# A minibinder for a Veillonellaceae dinitrogenase iron-molybdenum cofactor protein

Target sequence: MKIAVPYEDGKVFQHFGKAKEVKIYTVEGGKVVAAHLAVNDGEGHEAMAELLKKLGADVVICGNIGECAQKAVREAGMELYGGVIARADDSVNAFLTNNLAYDPEAGCSGLGGDEPHTCGC

Starting binder, 79 residues: SRLRFEFTVVYIYEGKTYYVIFEIYVEDDEDESEETLFRKAYERLMEEVKEYLEDKYGNPSISIKIRIRLKKFKKSLLQ

Predicted structure:
């Protein structure tokens, strides 16, 4: 399993599409076994979502994320945990222990009858 | 407890030099020497670097001029 975190200076970056780096965590047996930093040379949420998919991300942990970016992440087949304010490593550890504080209305909460109209893209 | 090895990996692709930071986590077993723990971390690192390069550049049938060098590493004990 791979977890991707838009990243700056050890922290979850708060503007999803503007992060210049992503930290990719490889998880085996419920534990982080490796991580690396990837550079984002693109601009905007579509470029970021494409990069994360190319890097094999299954889960995205991020900060502030707009409706269009949430749609892009979901359409790429990744699970989204948005509204996170934390150090990147701490957010991943919290996720793996079911202790992550996140905004359930960001990405992962779009189930149960929400219309695509919530994204003005 | 666990140890974290931080590696700065340097490679050359199409005449340009690239730097990538990798973190590798190994279980700290009191029966294992530091040399054994480093060897485990290095073996895992090479697997991760191979996957990274394949994801980023594809898997060309002809050799990409990629030379992997371990520039430096840092070992940290995790709680």
């Amino acid at each position: 399993m791979k977890i991707a975190v838009p990243y700056e200076d050890g922290k979850v970056f708060q503007h999803f599409g503007k992060a210049k780096e992503v930290k990719i965590y490889t998880v085996e047996g419920g534990k982080v076994v490796a991580a690396h930093l990837a550079v984002n040379d693109g601009e905007g949420h579509e470029a970021m979502a494409e990069l994360l998919k190319k890097l094999g991300a299954d889960v995205v942990i991020c900060g502030n994320i707009g409706e269009c970016a949430q749609k892009a992440v979901r359409e790429a087949g990744m699970e989204l945990y948005g509204g996170v304010i934390a150090r990147a490593d701490d957010s991943v550890n919290a996720f793996l222990t079911n202790n992550l504080a996140y905004d359930p209305e960001a990405g992962c909460s779009g189930l149960g009858g929400d219309e695509p109209h919530t994204c003005g893209c | 407890s666990r140890l974290r090895f931080e590696f700065t990996v340097v490679y050359i692709y199409e005449g340009k030099t690239y730097y990538v930071i990798f973190e590798i986590y190994v279980e700290d077993d009191e029966d294992e020497s530091e040399e054994t723990l480093f060897r485990k971390a290095y073996e895992r690192l090479m697997e991760e670097v191979k996957e990274y390069l394949e994801d980023k550049y594809g898997n060309p049938s002809i050799s990409i001029k990629i030379r992997i060098r371990l520039k430096k590493f840092k070992k940290s004990l995790l709680q």

The site centered on a target strand running from K31 to L37. The binder's second strand paired with it, I21, E23 and Y25 making backbone hydrogen bonds to target L37, A35 and V33, respectively. The binder's first helix added packing through R44, E48 and Y52, and salt bridges reached target K2, K23, E28, K31 and D89.

All structures and binding outcomes described here were computed, and none was measured.

## E23H and E48R

This pair was classified as strongly affinity-reducing in the prediction. No reliable binding arrangement emerged. Binder E23 had formed a salt bridge with target K23, despite lying near the like-charged D89, and E48 had rested against target A34. Losing either contact may have mattered. The starting binder remained the working design.

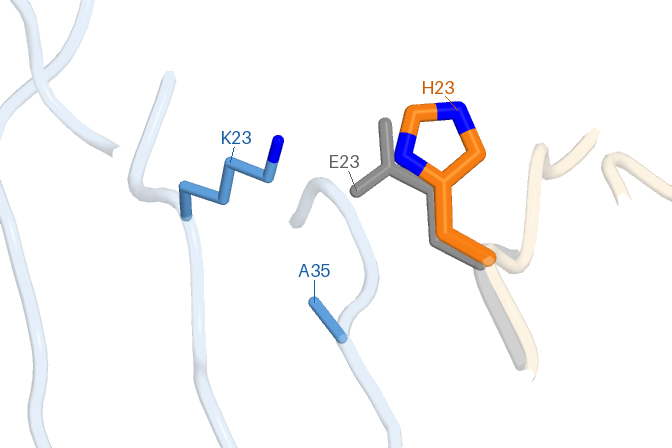
E23H overlaid on the starting complex near target K23 and A35, with the old side chain gray, the new one orange and target residues blue. Dashes in these pictures mark polar contacts in a single prediction; the text counts only contacts that most of the models share.

## I21Y

I21Y was predicted to favor complex formation. Tyrosine kept the backbone hydrogen bond to target L37 and added packing against that residue, suggesting that the larger ring reached nonpolar surface that isoleucine had missed. This became the working design.

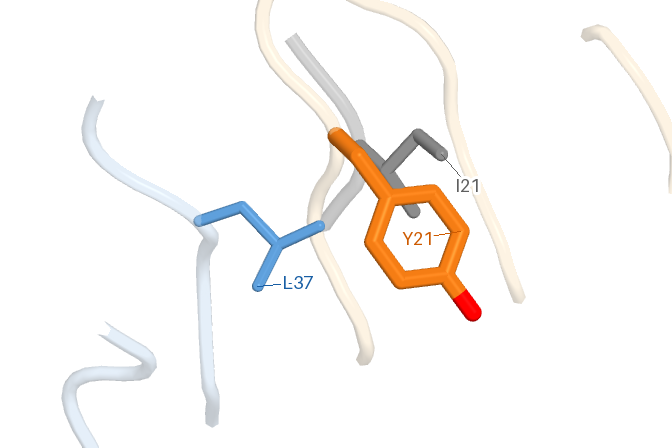
I21Y beside target L37.

## F22L and E23R

Modeling suggested that, with F22L and E23R, the binder lost much of its affinity. It could no longer be placed confidently on the target. Leucine removed the ring that had met target H36, while arginine put a positive charge where target K23 had found an acidic partner. Either could have been responsible, and both were dropped.

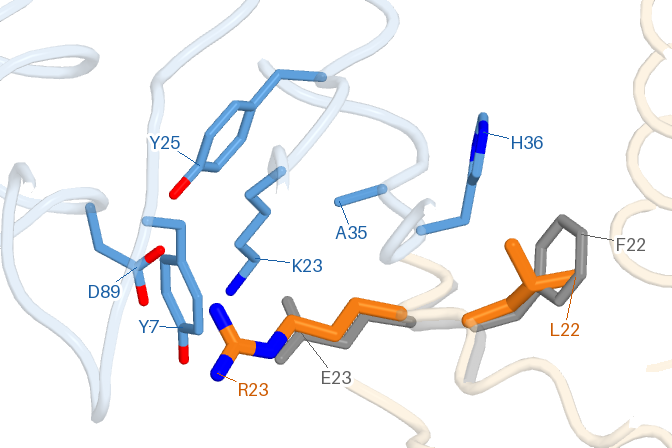
F22L and E23R overlaid on the earlier complex, with target Y7, K23, Y25, A35, H36 and D89.

## Y25F and D55N

When Y25F and D55N were introduced, the computed verdict for binding was essentially no change. F25 preserved the packing against target V32 and V33 and the backbone bond to V33, neither of which needs a hydroxyl. N55 only grazed target K54 and L55. Binder E48 gained a salt bridge to target K2 without evident benefit, and the pair was not kept.

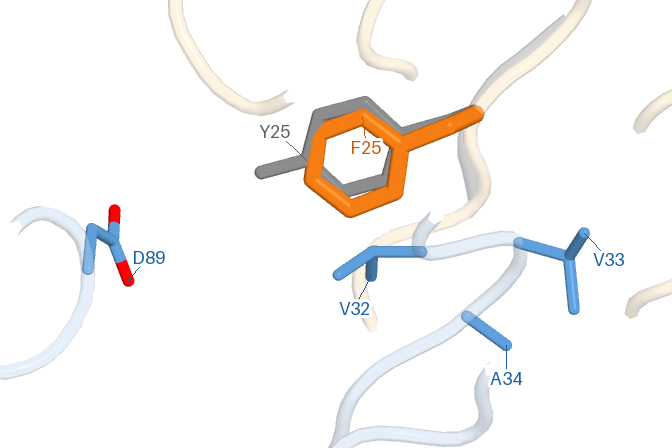
Y25F with target V32, V33, A34 and D89.

## D55N

Bearing D55N alone, the binder was predicted to bind with similar strength. Aspartate had only brushed target K54, and asparagine brushed K54 and L55, so the charge at this helix position appeared to contribute little. The working design stayed as it was.

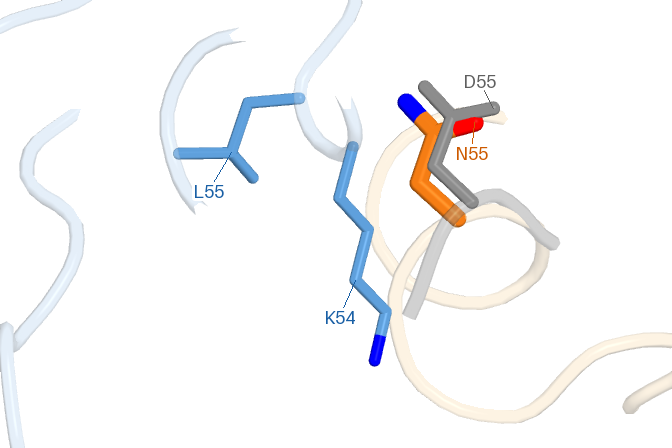
D55N near target K54 and L55.

## Y57H

The computed classification of Y57H was affinity-neutral. Neither ring made a lasting target contact from this helix position, and the mutation was set aside.

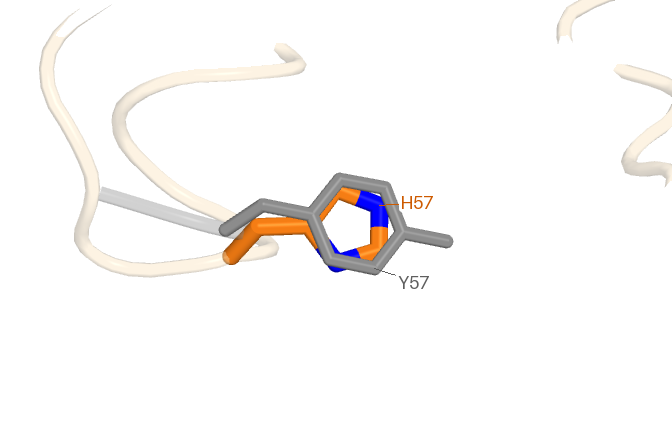
Y57H, with no target residue close enough to draw.

## F22Q and E48I

In the prediction, F22Q with E48I disfavored complex formation. Q22 merely skimmed target A34, A35 and H36, and I48 scarcely reached target A34. Binder Y52 also lost its packing against target H36, as did R44 against target V33. New contacts elsewhere apparently failed to offset this loosening, which could not be assigned to either mutation alone. Neither was kept.

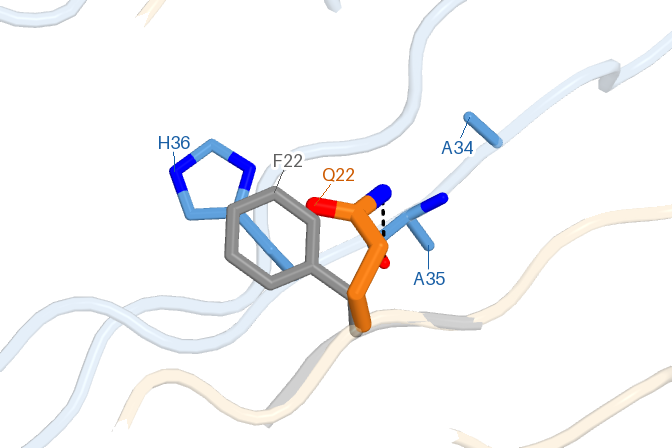
F22Q with target A34, A35 and H36.

## T36E

Modeling suggested that the binder retained its affinity upon T36E. This helix position had no persistent target contact before or after, leaving the new charge without a partner across the interface. It was not carried forward.

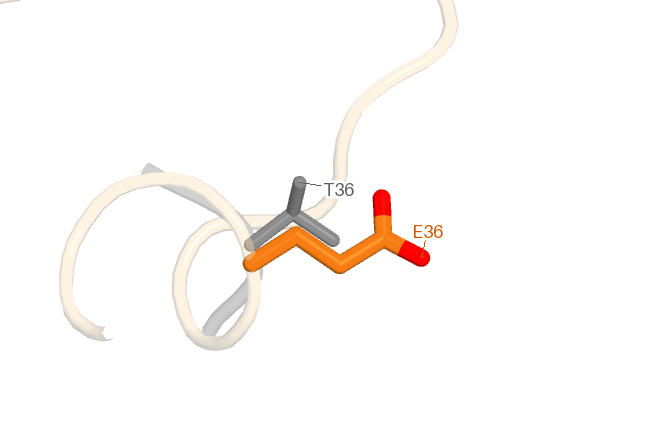
T36E, with no target residue within drawing range.

## I24E

With I24E, the predicted verdict was impaired binding. Both side chains made only light contact with target V33 and A34, but the binder lost R44's salt bridge to target E28 and E48's packing against A34. A carboxylate beside these nonpolar residues plausibly disturbed the seating of the binder's helix. I24 was retained.

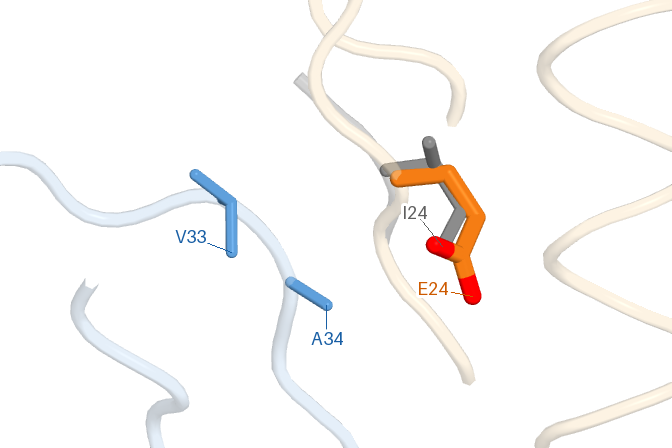
I24E beside target V33 and A34.

## I24L and E48A

Bearing I24L and E48A, the binder was expected to bind less strongly. Leucine packed against target A34, whereas A48 gave up glutamate's contact with that residue. Shortening residue 48 was a plausible cause, although leucine's different branching could also have contributed. The pair was discarded.

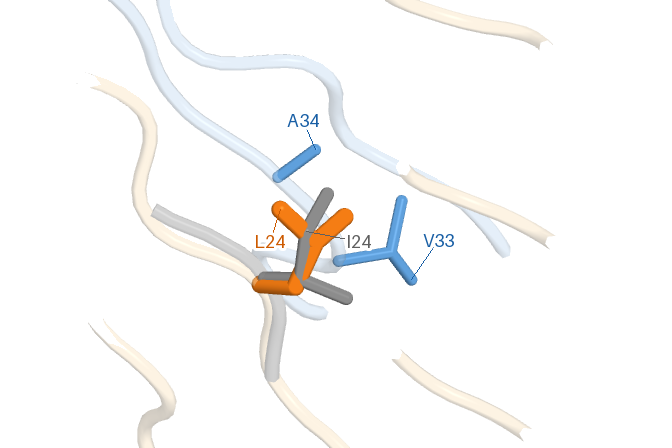
I24L beside target V33 and A34.

## Y21F and R44Q

This design was computed to be strongly affinity-reducing. F21 kept the backbone bond to target L37 but lost the packing there. Arginine 44 had both formed a salt bridge with target E28 and lain against V33, while the shorter, neutral glutamine hardly reached either. The cost could not be divided between the mutations, and both were rejected.

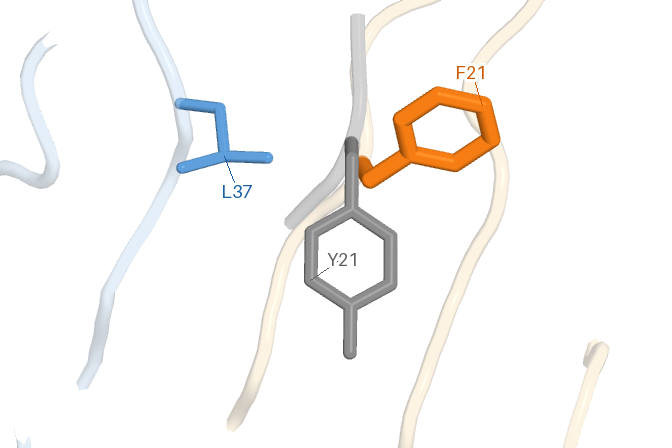
Y21F beside target L37.

## Y52F

Y52F was predicted to leave complex formation largely unaffected. Phenylalanine lay against target H36 as tyrosine had, implying that the ring supplied the contact and the hydroxyl was dispensable. The working design kept Y52.

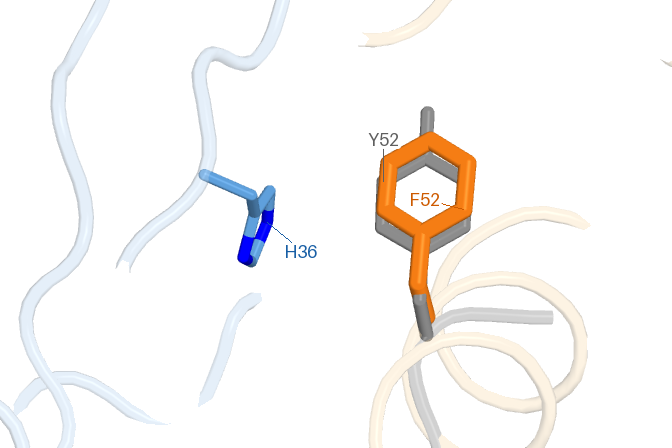
Y52F beside target H36.

## F22Y and E27Y

Modeling suggested that affinity held roughly steady upon F22Y and E27Y. Y22 preserved the aromatic contact with target H36. Y27 exchanged a salt bridge to target K31 for packing against that lysine and a hydrogen bond to the target V32 backbone. The binder's helix gained contacts, but R2 and R4 lost their links to target V32 and D89. Gains and losses seemed to cancel, and neither mutation was adopted.

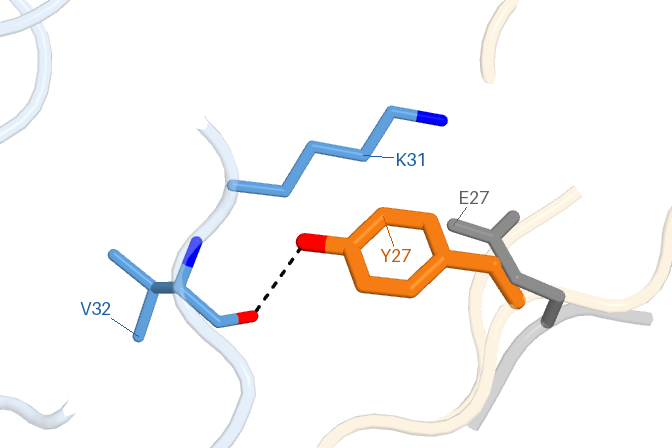
E27Y with target K31 and V32.

## Y25F

When Y25F was introduced alone, the predicted verdict was no appreciable change. F25 maintained tyrosine's contacts and also reached target A34, while binder L78 settled against target Y25, V32 and D89. These additional contacts brought no evident advantage, and the binder kept its tyrosine.

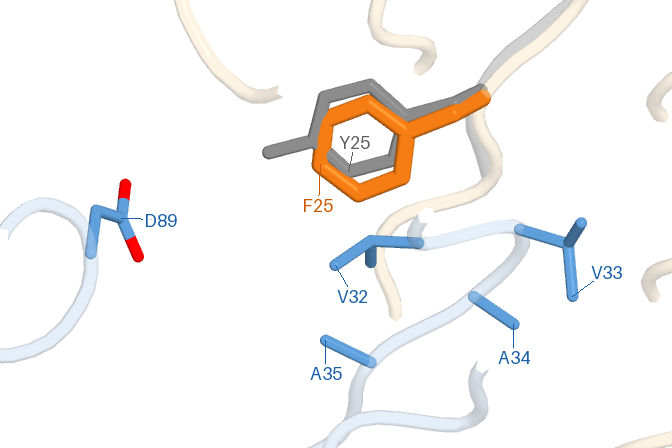
Y25F with target V32, V33, A34, A35 and D89.

## I24D

Bearing I24D, the binder was predicted to bind far less strongly. Contact with target V33 and A34 remained slight, but binder E48 again lost its packing against A34. New polar links from binder D55 and K56 to target K54 and D41 did not compensate. Together with I24E, this suggested that the position tolerated negative charge poorly, perhaps because a carboxylate is costly to shield from water. The mutation was dropped.

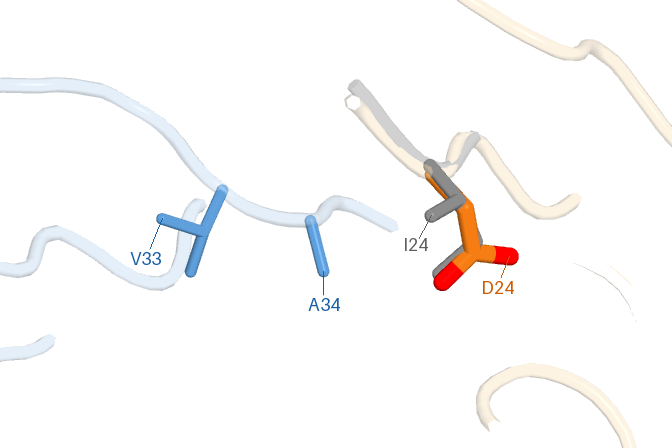
I24D beside target V33 and A34.

## K56M and F73A

The predicted classification of K56M with F73A was affinity-enhancing. K56 had made no stable target contact, whereas M56 packed against target L55 and formed a backbone hydrogen bond with target K54. Methionine's flexible, nonpolar chain suits a leucine surface. Loop residue 73 engaged the target in neither form, so K56M was the likelier contributor, though it was never tested alone. Both mutations entered the working design.

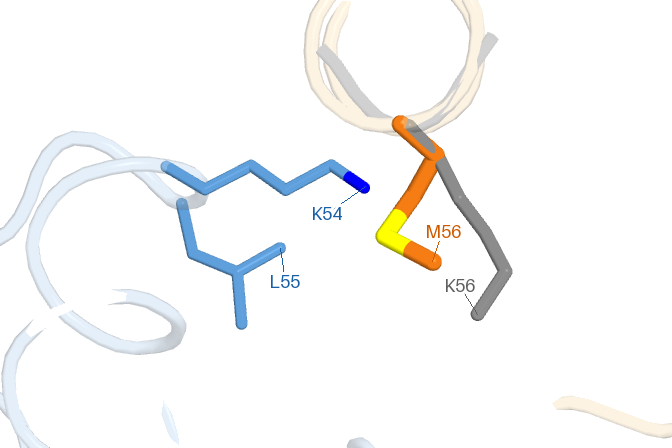
K56M with target K54 and L55.

## T17A and Y52F

T17A with Y52F left modeled complex formation about the same. Binder strand residue 17 had no sustained target contact in either form, and F52 preserved the packing against target H36 and L55, again suggesting that the ring sufficed. The pair was not adopted.

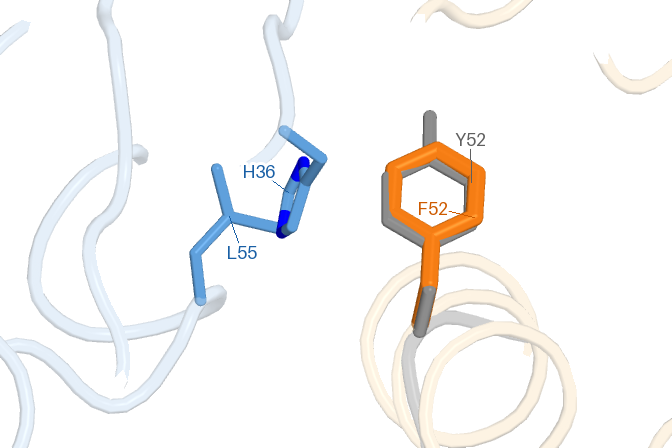
Y52F with target H36 and L55.

## The final design and the target's preferences

The best design carried I21Y, K56M and F73A. It was predicted to bind far better than the starting binder, with a confidently modeled interface.

Final sequence: SRLRFEFTVVYIYEGKTYYVYFEIYVEDDEDESEETLFRKAYERLMEEVKEYLEDMYGNPSISIKIRIRLKKAKKSLLQ

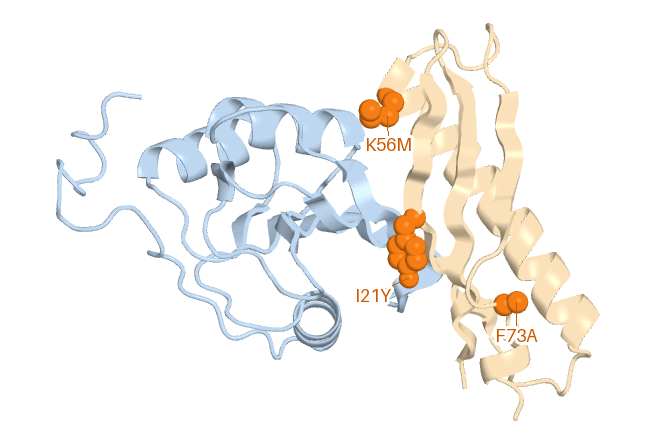
The final complex, with the target pale blue, the binder pale orange and the side chains changed by I21Y, K56M and F73A as orange spheres.

The predictions favored a binder strand paired with target V33, A35 and L37 and supported by nonpolar packing. Along that strand, they favored tyrosine at 21 against target L37, an aromatic ring at 22 against H36, isoleucine at 24 beside A34, and a ring at 25 over V32 and V33. On the binder's helix, a ring at 52 and probably methionine at 56 extended the packing to target L55. Phenylalanine and tyrosine appeared interchangeable at 25 and 52, and possibly at 22.

The predictions also favored keeping binder E23 opposite target K23, R44 opposite target E28, and E48 against target A34, although each was changed only alongside another mutation. The clearest thing to avoid was an acidic residue at binder position 24, and designs lacking the ring at 22 also fared worse. The mutations tried at 17, 36, 55 and 57, where target contact was faint or absent, made little predicted difference.